The target is a DUF6968 domain-containing protein from Pseudoalteromonas, and the sequence shown may be a single domain of it. Its binding site combines loops near the N-terminus and mid-chain with a strand and a neighbouring helical surface, offering hydrophobic patches, exposed backbone and several charges.

Target sequence: MNELAPISNIFSTLIASREFELFNCTGTEKVTVEIGTPVNDVETVSGYDWRCPIKIIIGSKIINDRACGVDSFQALSIAMNQLIKLRLETIAQEKEATIRLYSEEYDFEL

Starting minibinder, 85 residues: GKKNLSKEDLEIVKEKLIEKLKEIKEEGKENENYDQLRRKAEQELLKLVEEYNLSEEDIKKVGKARDKFRLKNPNFGFQPSPLSQ

Predicted structure:
Amino acid sequence: MNELAPISNIFSTLIASREFELFNCTGTEKVTVEIGTPVNDVETVSGYDWRCPIKIIIGSKIINDRACGVDSFQALSIAMNQLIKLRLETIAQEKEATIRLYSEEYDFEL
Amino acid sequence: GKKNLSKEDLEIVKEKLIEKLKEIKEEGKENENYDQLRRKAEQELLKLVEEYNLSEEDIKKVGKARDKFRLKNPNFGFQPSPLSQ
Repeated sequence: MNELAPISNIFSTLIASREFELFNCTGTEKVTVEIGTPVNDVETVSGYDWRCPIKIIIGSKIINDRACGVDSFQALSIAMNQLIKLRLETIAQEKEATIRLYSEEYDFEL
Repeated sequence: GKKNLSKEDLEIVKEKLIEKLKEIKEEGKENENYDQLRRKAEQELLKLVEEYNLSEEDIKKVGKARDKFRLKNPNFGFQPSPLSQ
């Protein structure tokens, strides 16, 4: 037991979805974020931790990711409150875009 | 099988683990993602398992102390892993 298994990014059953818009000088692009059911498959020395998968869909691109926690509440909370924000902000910065929700500028609160 | 530690000795092991987790949190807060910090933290727990020859029951109890620490420190190793496609 010297090496822990890699953490999976495999998406689970969809439980929530939100569509954002990335707006810049070239126009508007849809970004869909999906949250999957937390999964208890993150190997630890004392048992298993939880991961909360997310999926980010931008045109034909699909990005699979996950947040982790000691239980499903923590994994879900981190995914919803921290991971999605970080990934969307990174994508927006790379595209020199602002994030919009329902056609209004959206600012993630911490 | 392996013998359970006394209550006093088990608390010493838990305290040693928590001390190591605090060190890992402080050292890694700027540049390490969750997976890196998780692996470091789990390696420290494994070292304690071997050093104290912990039973399965005691490993679970020490694991609960780890869980309690991580609940109190929700940003421990939060930085996301690199994106993959």

The binder meets this site with its second and third helices and its tail loop. Each step makes substitutions in the running best, initially the starting design, and they are carried forward only if the design improves. All structures and outcomes here come from comparing computed models of the complex, and none is measured.

## Step 1: Leu46, Asn75 and Ser81

The binder's Leu46 grazes the target's Met1, Asn2 and Val45, its Asn75 brushes target Gln82, and its Ser81 makes a backbone hydrogen bond with target Arg87. With Leu46→Met, Asn75→Arg and Ser81→Trp, is predicted binding tighter or looser?

Looser. Met46 packs against target Asn2 and Val45, but Arg75 finds no steady partner and Trp81 loses the hydrogen bond. Binder Phe78 also shifts its contacts. A disturbed tail may be responsible, though no single substitution can be blamed.

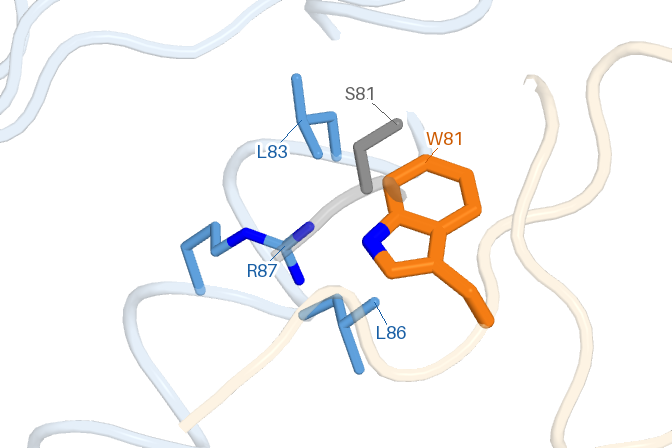
Ser81→Trp near target Leu83, Leu86 and Arg87, with the old side chain gray, the new one orange and target residues blue. Here and below, any dashes link polar atoms that lie close in one sampled model; the text follows the consensus of the predictions, so the two can differ.

## Step 2: Ile59

Ile59, in the binder's third helix, rests against target Ser46. Does Ile59→Glu make a better binder in the model?

No, a far worse one. Glutamate still reaches Ser46, but binder Arg66 loses its salt bridge to target Asp49. Placing a charge where a hydrophobic side chain sat probably unsettles this region.

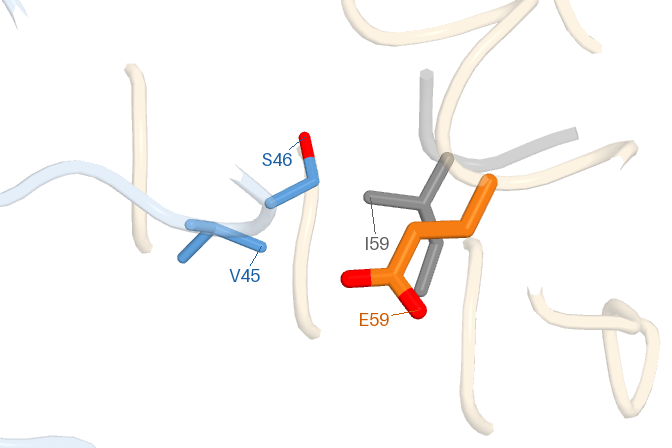
Ile59→Glu beside target Val45 and Ser46.

## Step 3: Ile59, Arg70 and Gln85

Binder Ile59 touches target Ser46, while binder Arg70 pairs with target Asp49, leans on Val70 and makes a backbone hydrogen bond with Gln74. The binder's terminal Gln85 has no steady contact. Might Ile59→Asn, Arg70→Lys and Gln85→Trp weaken predicted binding?

Yes, they do. Lys70 preserves arginine's interactions, and Trp85 finds a new target patch that includes Ile58, Ile63 and Ile91. Asn59, however, only skims the target, making lost packing there a plausible cause.

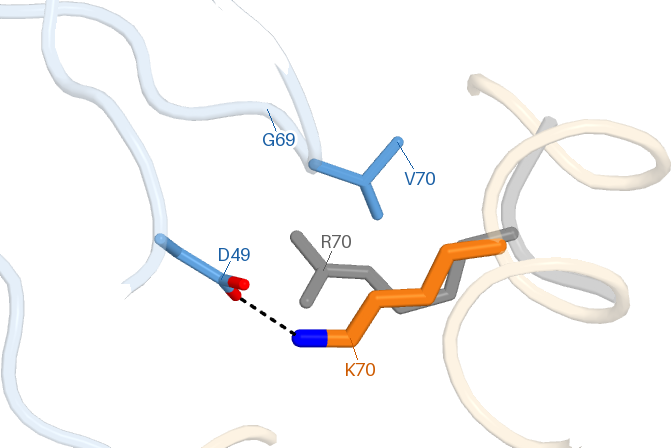
Arg70→Lys with target Asp49, Gly69 and Val70.

## Step 4: Ile59, Arg66 and Phe78

Besides Ile59 on target Ser46, this step involves binder Arg66, paired with target Asp49, and binder Phe78, lying against target Ile78, Gln82 and Leu83. True or false: Ile59→Ala, Arg66→Met and Phe78→Leu weaken predicted binding?

True, and by a lot. Ala59 loses contact, Met66 cannot form the salt bridge, and Leu78 settles against target Gln74 and Ile78. The binder shifts, plausibly because its third helix loses both anchors together.

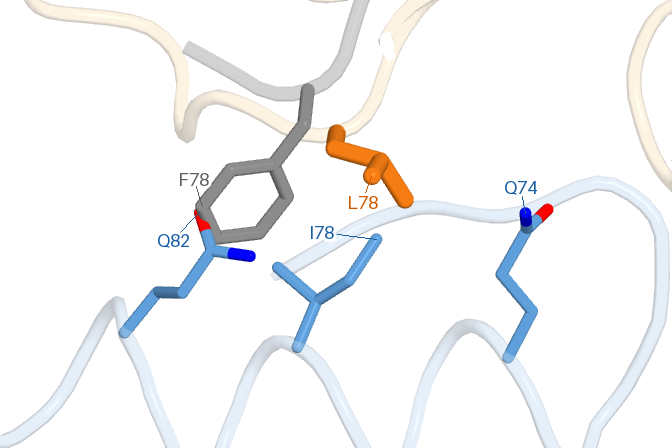
Phe78→Leu near target Gln74, Ile78 and Gln82.

## Step 5: Gln85

The binder's Gln85 makes no lasting contact. How would Gln85→Val change the modelled interaction?

It likely wouldn't. Valine finds no partner either, so its hydrophobic surface goes unused.

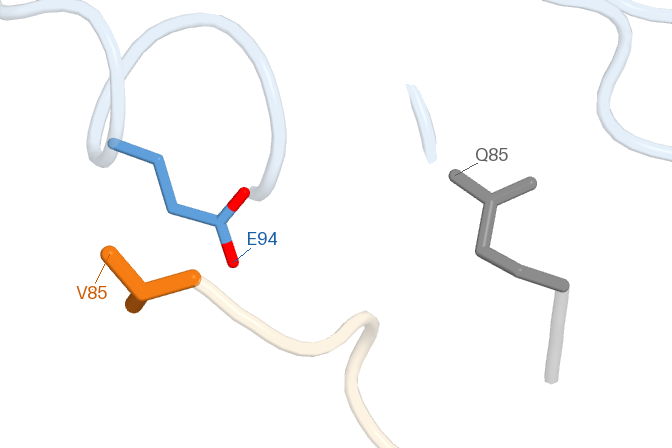
Gln85→Val with target Glu94.

## Step 6: Arg38, Leu45 and Phe78

In the binder's second helix, Arg38 lies against target Leu4 and Ile7 and hydrogen-bonds to the Glu43 backbone, while Leu45 touches target Val45. Binder Phe78 meets target Ile78, Gln82 and Leu83. With Arg38→His, Leu45→Phe and Phe78→Leu, is predicted binding tighter or looser?

Tighter, and this becomes the running best. His38 keeps the hydrogen bond and packs against target Ile7 and Val42. Phe45 covers both target Val45 and Ser46, and Leu78 retains target Ile78 and Gln82. The rings may fit the target's loops more snugly, but the credit belongs to the three substitutions together.

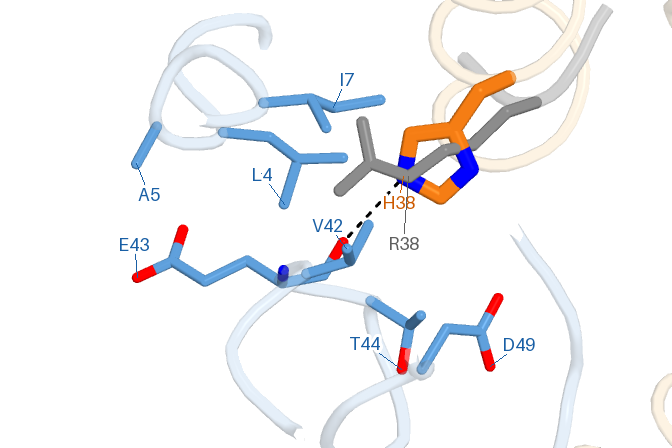
Arg38→His among target Leu4, Ile7, Val42 and Glu43.

## Step 7: Gln43

Gln43, in the binder's second helix, has no steady target partner. Does Gln43→Asn improve predicted binding?

No, it is about the same. The shorter amide also stays clear of the target.

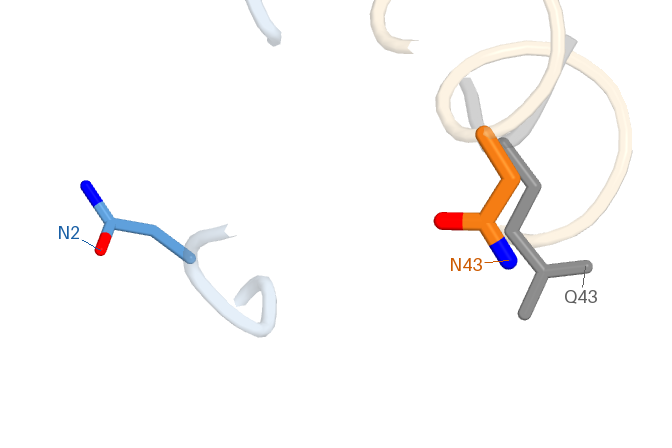
Gln43→Asn with target Asn2.

## Step 8: Gly63, Asp67 and Leu83

Binder Gly63 grazes target Ser46, and binder Leu83 brushes target Thr90. The binder's Asp67 touches target Val70, close to the like-charged Asp49. Could Gly63→Leu, Asp67→Glu and Leu83→His weaken predicted binding?

Yes, greatly. None of the new side chains makes firm contact, and binder Phe45 and Ile59 both lose target Ser46. Leucine's bulk may crowd a space that glycine left open, although this step does not isolate it.

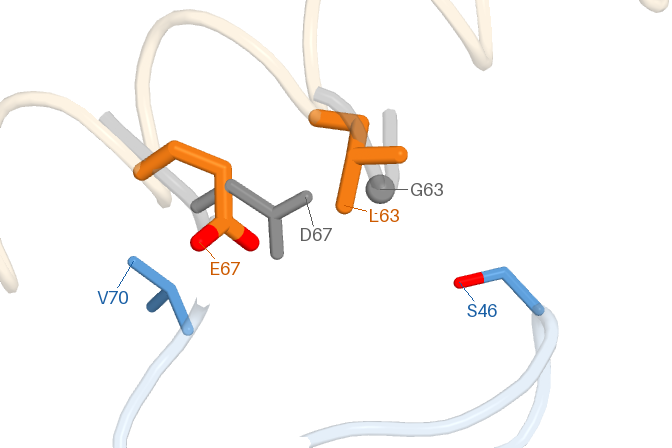
Asp67→Glu and Gly63→Leu with target Ser46 and Val70.

## Step 9: Leu46

Binder Leu46 lightly touches target Met1 and Val45. True or false: Leu46→Ile weakens predicted binding?

False, it barely shifts. Isoleucine packs more firmly against both, but these contacts apparently add little.

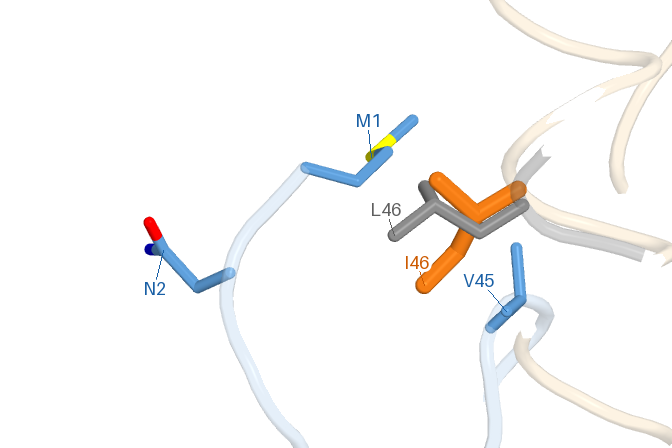
Leu46→Ile near target Met1, Asn2 and Val45.

## Step 10: Phe45, Ile59 and Arg66

In the running best, Phe45 and Ile59 both press against target Val45 and Ser46, and binder Arg66 pairs with target Asp49. How would Phe45→Leu, Ile59→His and Arg66→Tyr change the modelled interaction?

They would weaken it greatly. His59 hydrogen-bonds to target Ser46 and the Val45 backbone, but Leu45 makes only slight contact and Tyr66 has no steady partner. The binder moves, and the new hydrogen bonds seem unable to replace the lost packing and salt bridge.

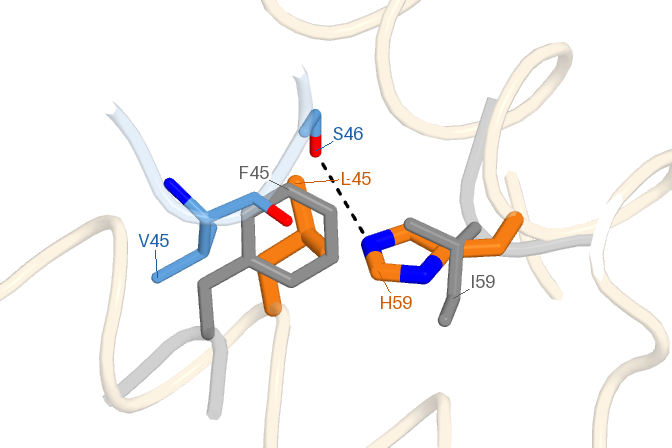
Ile59→His and Phe45→Leu beside target Val45 and Ser46.

## Step 11: Val49

Binder Val49 just reaches target Val45. Is the Val49→Ile variant predicted to bind more tightly or more loosely?

Neither. Even with an extra carbon, the side chain only brushes Val45.

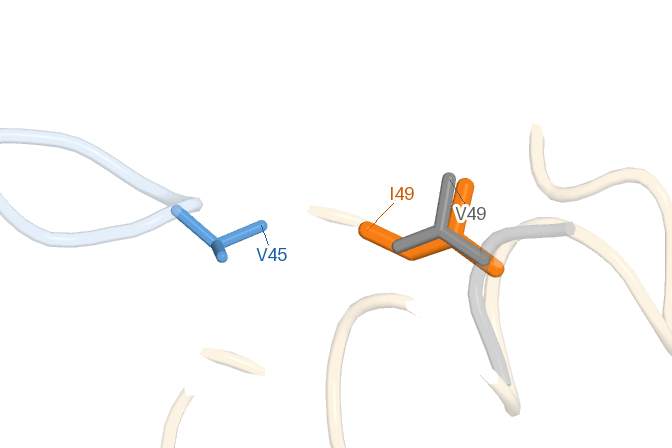
Val49→Ile near target Val45.

## Step 12: Ser81

In the running best, Ser81 has no steady target contact. Does Ser81→Ala make a better binder in the model?

No, a comparable one. Alanine merely grazes target Arg87, suggesting that the hydroxyl is dispensable.

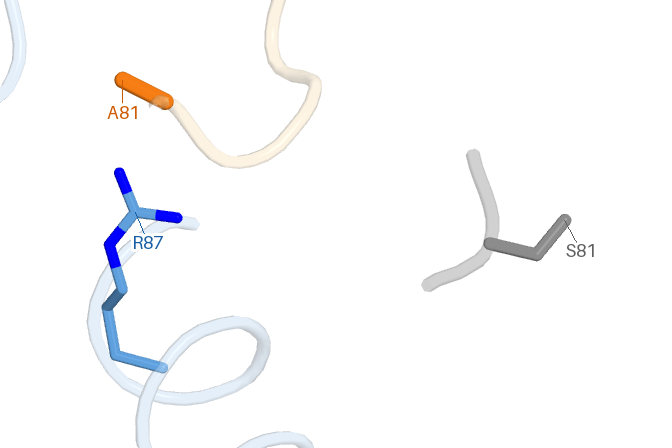
Ser81→Ala with target Arg87.

## Step 13: Leu46, Asp67 and Gln85

Binder Leu46 skims target Met1 and Val45, binder Asp67 touches target Val70 near Asp49, and binder Gln85 is free. Might Leu46→Lys, Asp67→Ser and Gln85→Met weaken predicted binding?

No, it stays about equal. Lys46 hydrogen-bonds to the target's Asn2 backbone, Ser67 keeps the Val70 contact, and Met85 remains free. Removing the like-charge pairing brings no evident gain in this combination.

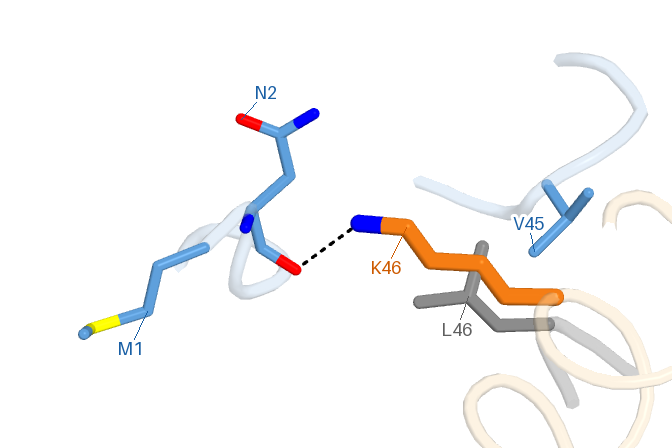
Leu46→Lys near target Met1, Asn2 and Val45.

## Step 14: Leu46

Binder Leu46 still has only glancing contact with target Met1 and Val45. True or false: Leu46→Ser weakens predicted binding?

False, it hardly changes. Serine rests against target Met1, so this position seems not to need a large hydrophobic side chain.

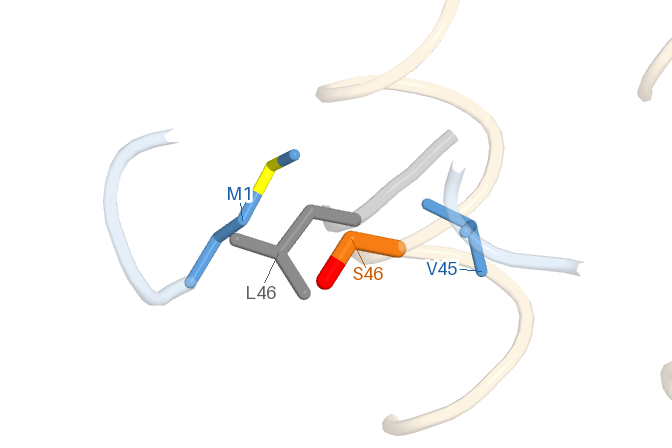
Leu46→Ser near target Met1 and Val45.

## Step 15: Arg66

Binder Arg66 forms its salt bridge with target Asp49 from within the third helix. How would Arg66→Pro change the modelled interaction?

It would weaken it severely. The bridge disappears, and neighbouring binder Asp67 loses target Val70. Proline both removes the charge and tends to distort helices, so either effect may contribute.

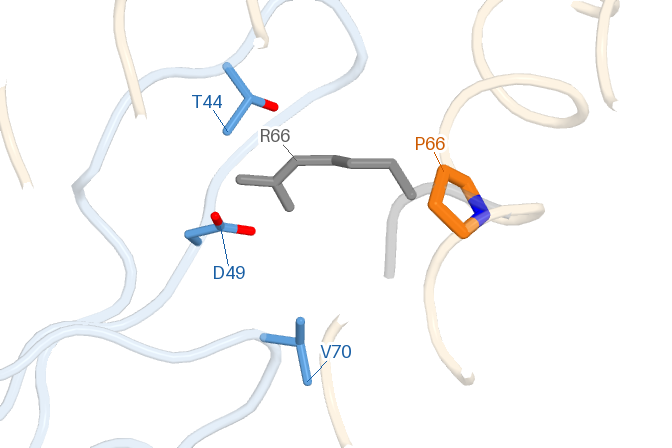
Arg66→Pro with target Thr44, Asp49 and Val70.

## Step 16: Leu83

The binder's Leu83, in the tail, brushes target Thr90. With Leu83→Ala, is predicted binding tighter or looser?

Neither. Alanine makes no steady contact, and the lost touch was probably too light to matter.

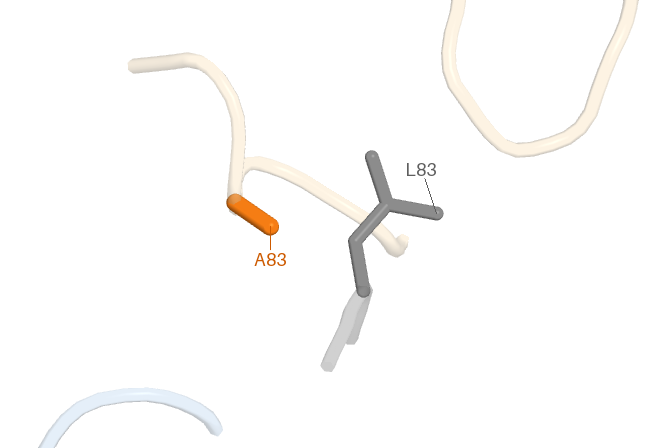
Leu83→Ala, with no target residue close enough to be drawn.

## Step 17: Asp67

Binder Asp67 packs against target Val70, near the negative charge of target Asp49. Does Asp67→Glu alone improve predicted binding?

Yes, and it is carried into the running best. Glu67 has the same partners, so the contacts do not explain the gain, though glutamate generally suits helices better than aspartate. The result also suggests that the loss in step 8 involved Gly63→Leu or Leu83→His.

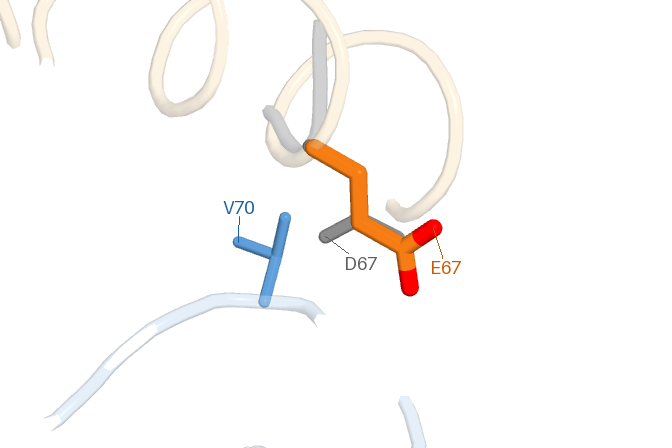
Asp67→Glu beside target Val70.

## Step 18: Asn31

Asn31, in a binder loop, has no lasting target contact. Could Asn31→Lys weaken predicted binding?

No, it is roughly equivalent. The added positive charge finds no partner on the target.

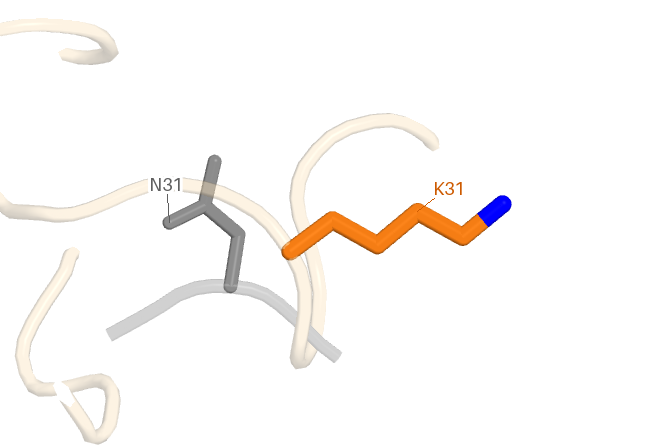
Asn31→Lys, with no target residue close enough to be drawn.

## Step 19: Asp35, Glu42 and Leu46

Binder Asp35 now forms a salt bridge with the target's Arg66. Binder Glu42 lies against target Leu4, Thr44 and Val45 and hydrogen-bonds to the Val45 backbone, while binder Leu46 grazes target Met1, Asn2 and Val45. True or false: Asp35→Val, Glu42→Asp and Leu46→Arg weaken predicted binding?

True, substantially. Val35 trades the salt bridge for packing, Asp42 keeps the hydrogen bond but no longer packs against Val45, and Arg46 bonds to the target's Asn2 backbone. The binder shifts, and its Tyr34 and His38 leave target Ile7. Since position 46 tolerates varied side chains, the other two substitutions are likelier causes.

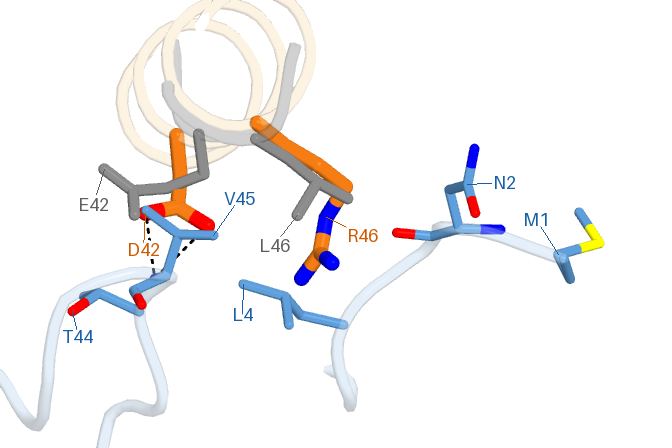
Glu42→Asp and Leu46→Arg near target Asn2, Leu4, Thr44 and Val45.

## What the predictions favor

The best design overall carries Arg38→His, Leu45→Phe, Asp67→Glu and Phe78→Leu. It is predicted to bind better than the starting design, with a confidently modelled interface.

Final sequence: GKKNLSKEDLEIVKEKLIEKLKEIKEEGKENENYDQLHRKAEQEFLKLVEEYNLSEEDIKKVGKAREKFRLKNPNFGLQPSPLSQ

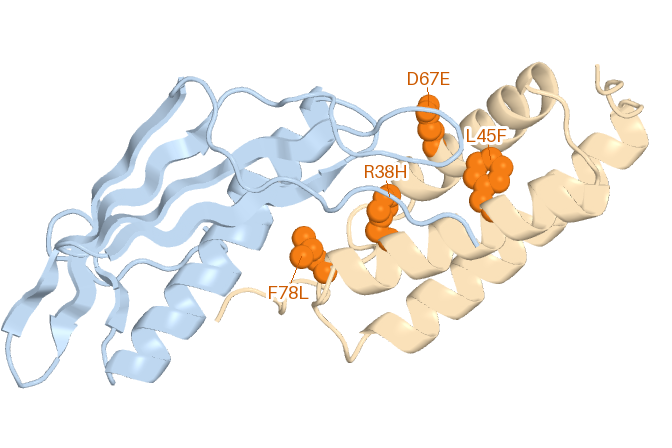
The final complex, with the target pale blue, the binder pale orange and side chains that differ from the start as orange spheres.

Along the binder's second helix, the predictions favor rings at 34 and 38 against target Ile7, an acid at 35 facing target Arg66, and glutamate at 42. His38 and Glu42 also hydrogen-bond to exposed target backbone. Binder Phe45 and Ile59 together cover target Val45 and Ser46, where hydrophobic bulk appears to fit best. Support for most of these choices comes from contacts and grouped substitutions.

In the third helix, the predictions favor positive side chains at binder positions 66 and 70 facing target Asp49, with Glu67 and Leu71 against target Val70. In the tail, leucine at 78 suffices to reach target Gln82. Binder positions 31, 43, 46, 49, 81, 83 and 85 tolerate the single substitutions tried, without evident gain.

The models argue against a charged, polar or very small residue at binder position 59, against proline or loss of the positive charge at 66, and, more tentatively, against bulk at 63. New contacts elsewhere do not make up for disturbing this core.